Side-chain replacements in a minibinder against ribosomal protein uL22

The starting design is an 83-residue minibinder that lays two helices against uL22, a protein of the bacterial large ribosomal subunit.

Target sequence: MEVTASQKSLQMSPRKVRLVIDIIRGKKAMESLAMLKFMDKAAAKPIAKTLKSAMHNATHNHNLKAEDLYVSAIAANCAPMSKRMQPRSHGQADRIHKRATHLMITVSDKKL

Starting binder: HEEDEEEEEDEEDEERYERERVKFLKRVLKRIKKHIEKNEDLEVVRMALKILREHLSKKHSPPYAEVKRILQELKRLLQKKLQ

Here is the predicted structure of the unmutated complex.
Amino acid sequence: MEVTASQKSLQMSPRKVRLVIDIIRGKKAMESLAMLKFMDKAAAKPIAKTLKSAMHNATHNHNLKAEDLYVSAIAANCAPMSKRMQPRSHGQADRIHKRATHLMITVSDKKL
Amino acid sequence: HEEDEEEEEDEEDEERYERERVKFLKRVLKRIKKHIEKNEDLEVVRMALKILREHLSKKHSPPYAEVKRILQELKRLLQKKLQ
């Protein structure tokens, strides 16, 4: 049984988000929340929030126990921003600004 | 190394990236050690150390050797506090 939560448009580069998610991918969800508490990266907070949302859905809508949940998939992809080039004449396009991240977290009860 | 500037962005290989991961993991372990010494949140600490052990079991390059040693010391310290 798999439950997915996502958060769009995190204003963080995917590289910084991936540092955090690589540690918790495939691990137990409750223990991953504990790990996130000791990280001082800004990404840890939205990752924890999204993980809690997936866990809450799994426990309330599917009667799973939180202790039995694993982070079965977690991904941080570049979010689509404006994909058009706009060499408009407002002048200096100094803000091809930063990347945003689409975070997806899937939790599953044990597989076997 | 003691500065956290990110202007050195050569994506040339994984060794530099792994050094940054090692530094990050050492900071996390330092924070966990302080919680253990203060007897704070020890069940949360236990869970976090388990995650770190599982993650580090897949890391075999030399910079991780010291991180693994620190982890083992903290696991022993935690066990003493939980008794």

Binder helix 1 crosses target Leu19, Ile23, Met35, Phe38 and Met39. Helix 2 shares much of this nonpolar patch and extends to target Lys27, Glu31 and Ala34. Salt bridges to target Arg15, Asp22, Glu31 and Asp40 line the edges. All structures and effects on binding described here are computed, not measured. Replacements are always in the binder, and each mutant is made from the running best, initially the starting design.

1. Under Phe24→Gln and Ile51→Met, predicted affinity for the target holds steady. Phe24 in helix 1 lies against target Leu19, Ile23, Met39 and Lys41, which glutamine only grazes. In helix 2, the longer Met51 keeps target Lys27, Glu31 and Met35 and adds Ile23, Ile24 and Ser32. Loss and gain may cancel, and neither replacement is kept.

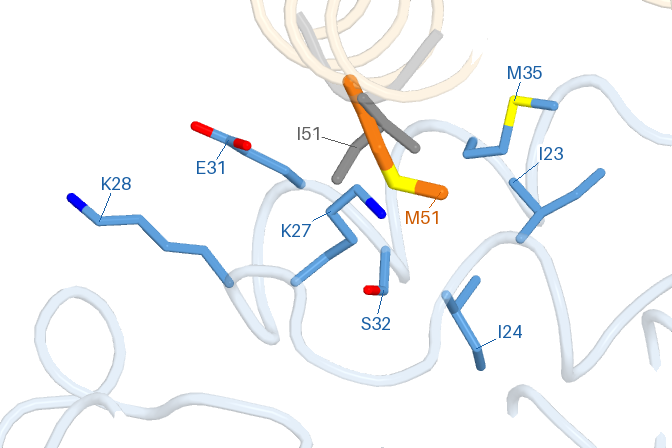
Ile51→Met near target Ile23, Lys27, Glu31 and Met35, with the old side chain gray, the new one orange and target residues blue. These views use one predicted model apiece and draw its polar contacts as dashes; only those that persist from model to model count as bonds in the text.

2. With Leu25→Thr and Arg31→Phe, the binder is expected to bind far less avidly. In helix 1, Leu25 brushes target Ile23 and Arg31 forms a salt bridge with target Asp40, which phenylalanine cannot do. The mutant cannot be placed reliably on the target, so the cause remains open. It is discarded.

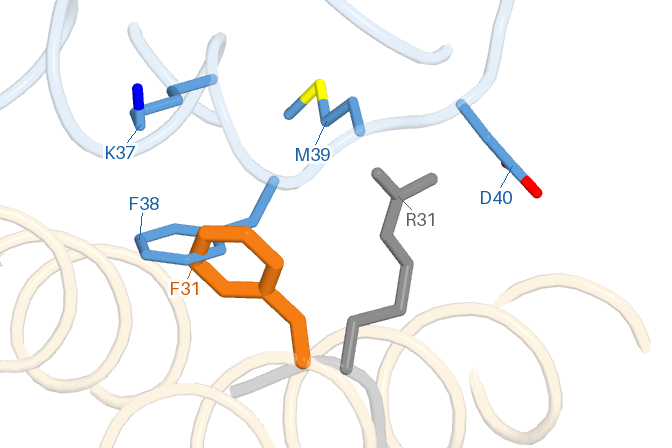
Arg31→Phe, laid onto the earlier design's pose, beside target Phe38, Met39 and Asp40.

3. For Val28→Ser, Arg31→Asn, His35→Ala and Ile51→Met, modelled affinity is maintained. Ser28 gives up target Met35 but hydrogen-bonds to the backbone of target Asp40. Asn31 trades the salt bridge for a hydrogen bond to the backbone of target Phe38, which Ala35 still touches, and Met51 again reaches target Ile23. The Arg31 salt bridge thus appears dispensable, at least in this combination. The starting design stays.

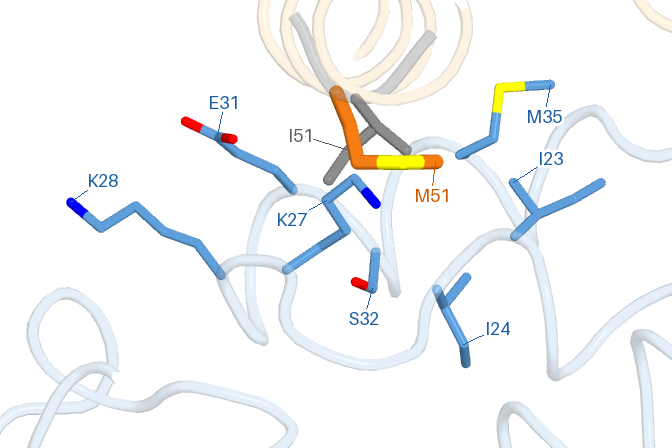
Ile51→Met among target Ile23, Lys27, Glu31 and Met35.

4. On making Arg31→Gly, Ile32→Val, Lys50→Tyr and Glu54→Asp, computed binding goes down. Gly31 and Tyr50 lose the salt bridges to target Asp40 and Glu31, respectively. Val32 still meets target Phe38, and Asp54 gains a bridge to target Lys27. The lost charge pairs may outweigh this gain, and glycine may also loosen helix 1. The mutant is dropped.

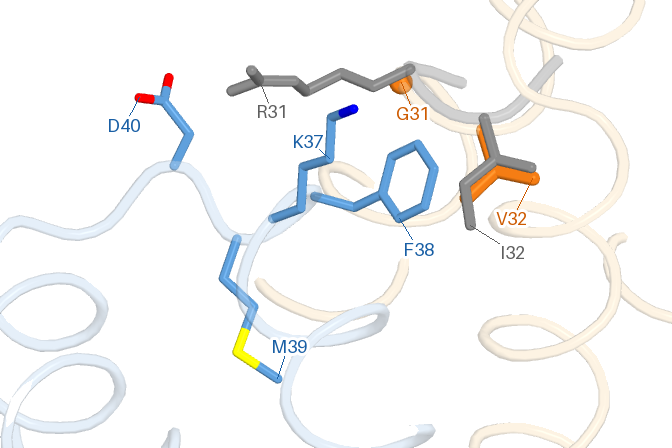
Arg31→Gly and Ile32→Val beside target Phe38 and Asp40.

5. Under Phe24→Thr, Arg27→Glu, Asp41→Pro and Val45→Ile, predicted affinity is about unchanged. Thr24 retains only target Lys41, while Glu27 turns a like-charge approach to that lysine into a salt bridge. Pro41, in the loop, loses a faint contact with target Lys37, and Ile45 stays on target Phe38. Better charge matching may offset poorer packing. Nothing is carried forward.

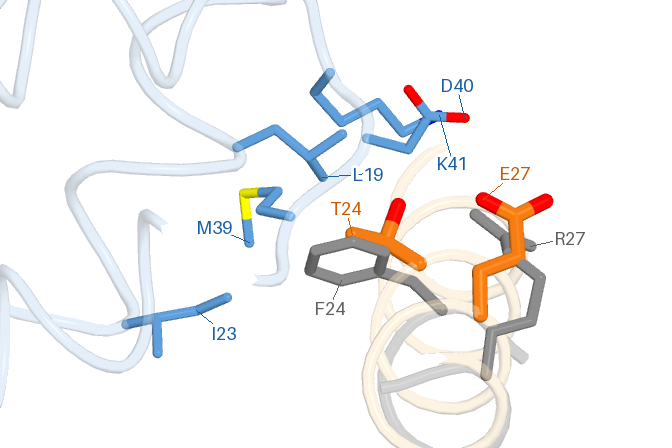
Phe24→Thr and Arg27→Glu near target Leu19, Ile23, Met39 and Lys41.

6. With Arg21→Leu and His55→Phe, the binder is predicted to bind more avidly. Leu21 in helix 1 gives up the salt bridge to target Asp22 but covers target Ile23 as well as Leu19. Phe55 in helix 2 keeps target Ile23 and adds Asp22, which also gains a hydrogen bond from binder Tyr17. Burying Ile23 between nonpolar side chains is a plausible explanation, although neither replacement is tested alone. This mutant becomes the running best.

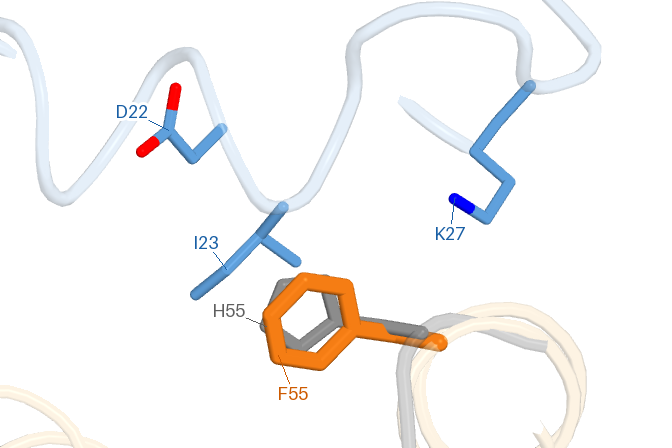
His55→Phe beside target Asp22, Ile23 and Lys27.

7. For Tyr17→Leu, Leu21→Val, Arg31→Ile and Glu54→Leu, modelled affinity worsens sharply, and no dependable pose emerges. The new side chains cannot make the hydrogen bonds from Tyr17 to target Asp22 or from Arg31 to the backbone of target Phe38. Valine has less reach toward target Leu19 and Ile23, and Leu54 removes a charge beside target Lys27. The individual effects cannot be separated, and all are discarded.

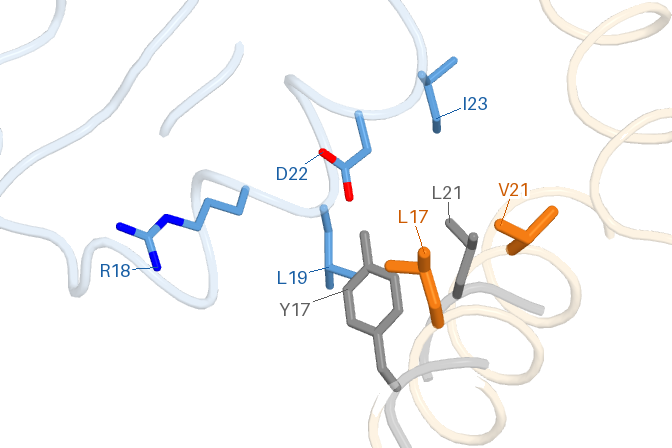
Tyr17→Leu and Leu21→Val, laid onto the earlier design's pose, near target Leu19, Asp22 and Ile23.

8. On making Tyr17→Glu and Ile51→Val, computed binding stays put. Glu17 gives up tyrosine's contacts with target Leu19 and Asp22 and only skims target Arg15. The smaller Val51 still meets target Lys27, Glu31 and Met35. The contacts do not explain why losing the tyrosine costs so little. The running best is unchanged.

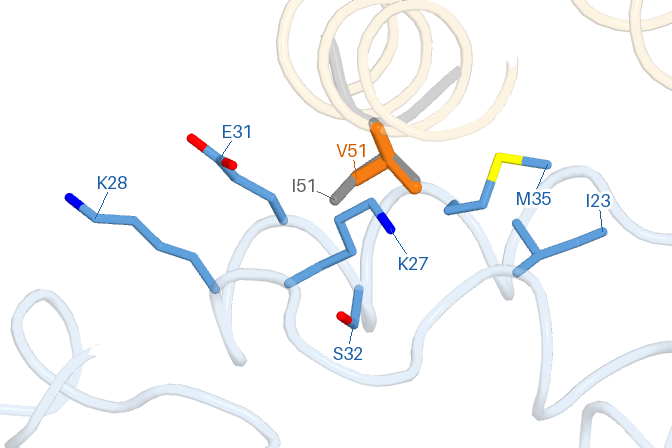
Ile51→Val facing target Lys27, Glu31 and Met35.

9. Under Glu5→Asp, Glu20→Arg, Ile51→Val and Lys58→Glu, predicted affinity goes up. Glu20 in helix 1 hardly reaches target Leu19, whereas Arg20 lies along target Leu19 and Arg15 and hydrogen-bonds to the Arg15 backbone, despite their like charges. Binder Glu12 also gains a salt bridge to that arginine. Positions 5 and 58 make no lasting contact, and Val51 keeps the same partners, so Arg20 is the likeliest contributor, though it is not isolated. All four replacements enter the running best.

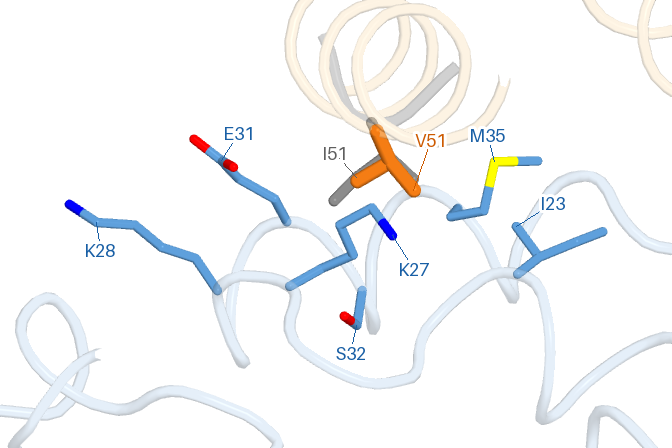
Ile51→Val with target Ile23, Lys27, Glu31 and Met35.

10. With Asp10→Gly, Glu12→Pro, Lys50→Arg and Leu52→Ala, the binder is expected to bind much as before. Loop positions 10 and 12 lose touch with target Arg15, including the salt bridge. Arg50 preserves the bridge to target Glu31, while Ala52 largely withdraws from target Met35. The lost contacts seem to matter little, or are offset by small gains elsewhere. The mutant is not retained.

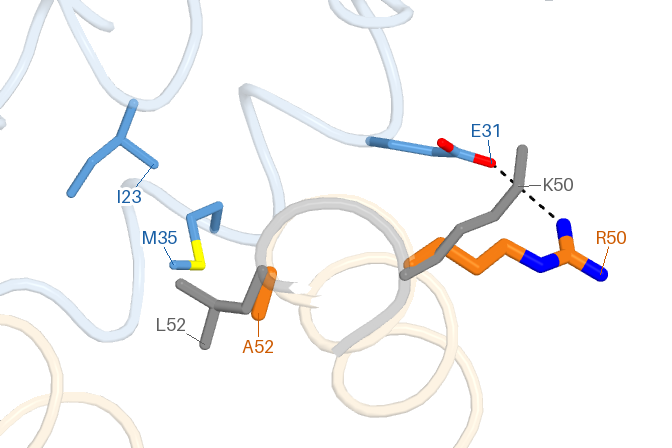
Lys50→Arg and Leu52→Ala near target Glu31 and Met35.

11. For Val51→Leu and Glu54→Leu, modelled affinity is maintained. Leu51 adds target Ser32 to its partners. Leu54 still rests on target Lys27 and removes a like-charge approach to target Glu31, but binder Phe55 loses contact with target Asp22. Position 51 appears to accept nonpolar side chains of several sizes. The running best stands.

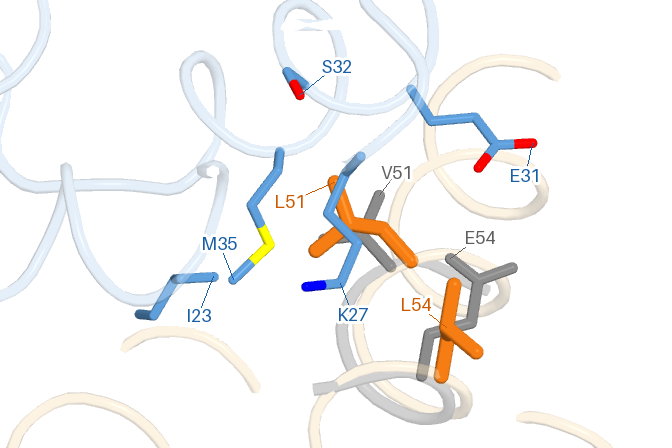
Val51→Leu and Glu54→Leu near target Lys27, Glu31, Ser32 and Met35.

12. On making Glu12→Tyr and Leu21→Trp, computed binding falls steeply. Tyr12 loses the bridge to target Arg15, a loss tolerated in mutant 10. Trp21 keeps target Leu19 and Ile23 and extends to Asp22, while binder Tyr17 loses its contacts with target Arg18 and Asp22. The large ring may crowd its neighbours out of position. Both replacements are rejected.

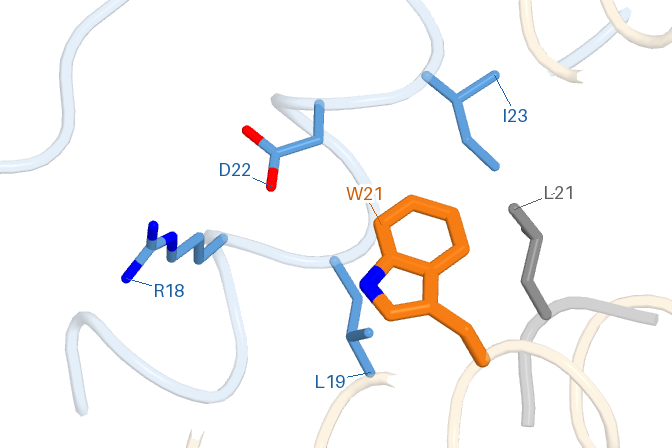
Leu21→Trp among target Arg18, Leu19, Asp22 and Ile23.

13. Under Leu21→Pro and Glu54→Ser, predicted affinity goes down. Ser54 still touches target Lys27, but Pro21 keeps only target Leu19 and no longer reaches Ile23. Binder Tyr17 also comes away from target Arg18 and Leu19, and binder Glu12 loses its salt bridge. Proline lacks the backbone hydrogen-bond donor that a helix uses and may distort this stretch. Neither replacement is kept.

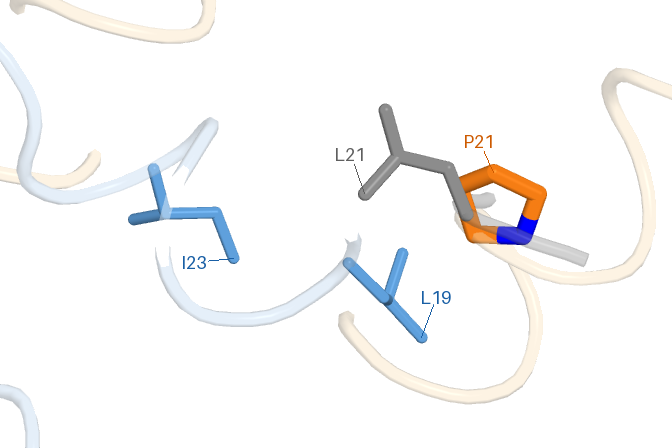
Leu21→Pro beside target Leu19 and Ile23.

14. With Arg20→Gln, Arg27→Ser, Ile32→Leu and Phe55→Gln, the binder is predicted to bind less avidly. Gln20 loses the hold on target Arg15 and barely meets Leu19. Ser27 gives up a salt bridge to target Asp40, while Leu32 stays on target Phe38. Gln55 hydrogen-bonds to target Lys27 but puts a polar group against target Ile23. Any of the losses could contribute, and the mutant is dropped.

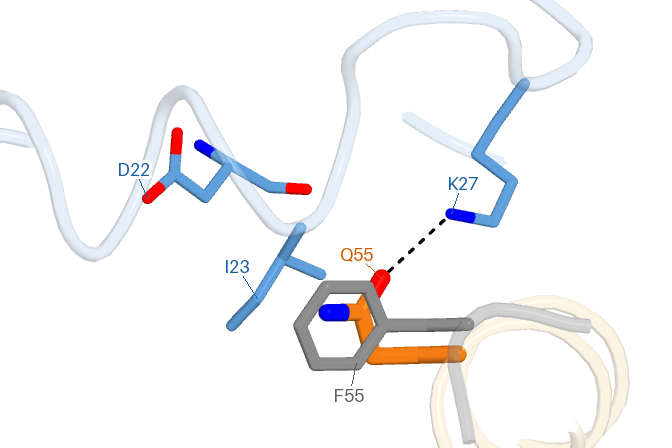
Phe55→Gln near target Asp22, Ile23 and Lys27.

15. For Glu9→Asp and Lys50→Arg, modelled affinity remains about level. The shorter Asp9 loses the loop's hydrogen bond to target Ser13, and Arg50 again pairs with target Glu31. The loop contact seems minor, and either basic residue appears to serve at position 50. The running best is unchanged.

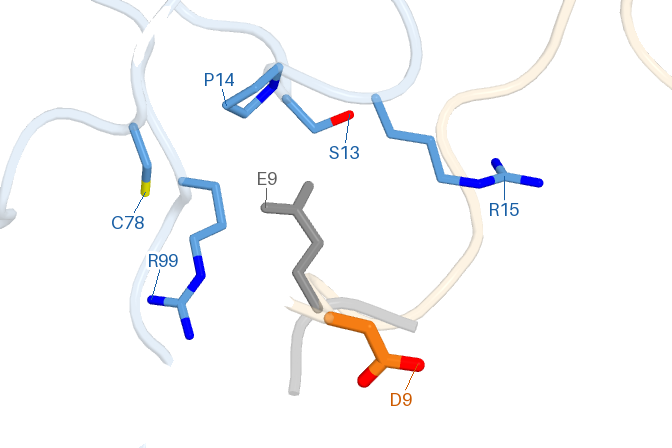
Glu9→Asp near target Ser13, Pro14 and Arg15.

16. On making Glu9→Ser, Tyr17→Phe, Arg20→Lys and Leu52→Tyr, computed binding drops greatly. Ser9 loses target Ser13. Phe17 stays on target Arg18 and Leu19 but lacks the hydroxyl that bonds to Asp22, and Tyr52 adds target Ile23 to Met35. Lys20 makes no lasting contact, suggesting that positive charge alone cannot stand in for arginine. Since mutants 8 and 15 tolerate losing the hydrogen bonds at 17 and 9, Lys20 and the bulky Tyr52 are the stronger suspects. The mutant is discarded.

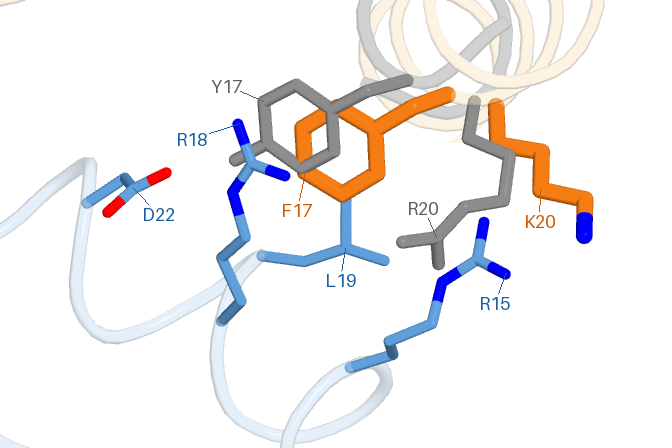
Tyr17→Phe and Arg20→Lys near target Arg15, Arg18, Leu19 and Asp22.

17. Under Glu7→Phe, Leu25→Phe, Val28→Glu and Arg31→Lys, predicted affinity goes down. Position 7 remains clear of the target, Phe25 stays on target Ile23, and Lys31 mostly loses arginine's packing against target Phe38. Glu28 leaves target Met35 and Phe38 and approaches Asp40. It hydrogen-bonds to that residue's backbone, as Ser28 does in mutant 3, but also brings a like charge, which may explain the difference. These replacements are not kept.

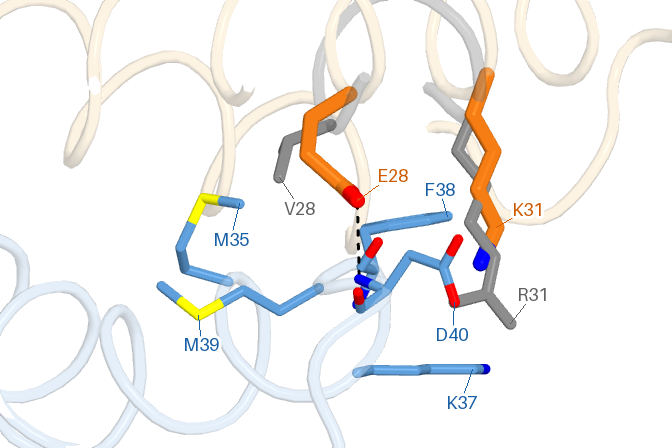
Val28→Glu and Arg31→Lys near target Met35, Phe38, Met39 and Asp40.

The best design overall is mutant 9, which carries Glu5→Asp, Glu20→Arg, Arg21→Leu, Ile51→Val, His55→Phe and Lys58→Glu. Its interface is modelled with confidence, and its predicted binding is far better than that of the starting design.

Final binder: HEEDDEEEEDEEDEERYERRLVKFLKRVLKRIKKHIEKNEDLEVVRMALKVLREFLSEKHSPPYAEVKRILQELKRLLQKKLQ

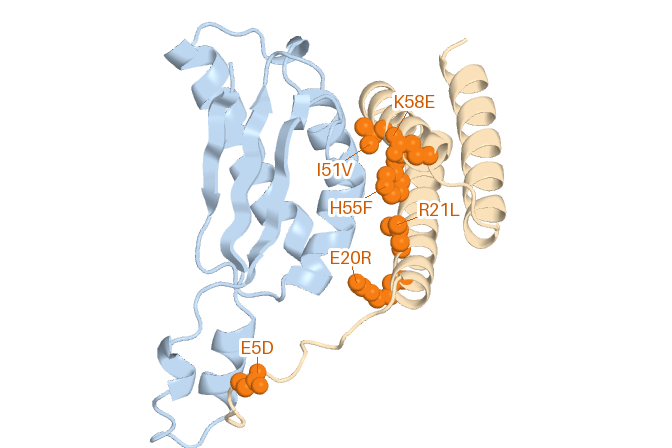
The final complex, with the target pale blue, the binder pale orange and the side chains that differ from the start as orange spheres.

The predictions favor nonpolar cover over target Leu19 and Ile23, with a medium-sized leucine at binder position 21 and phenylalanine at 55. They also favor arginine at 20, where it can lie along target Arg15 and bond to its backbone. Binder Val28, Ile32, Val44, Val45 and Ala48 complete the packing around target Met35 and Phe38. Valine, isoleucine, leucine and methionine all appear acceptable at 51, as does lysine or arginine at 50, opposite target Glu31. The loop contacts from positions 9 to 12 look less important.

Mutants with weaker predicted binding suggest avoiding tryptophan, proline or valine at binder position 21, lysine or glutamine at 20, and an acid at 28 beside target Asp40. At 31, only arginine and asparagine appear without a predicted loss. Because every mutant combines replacements, these preferences remain inferences.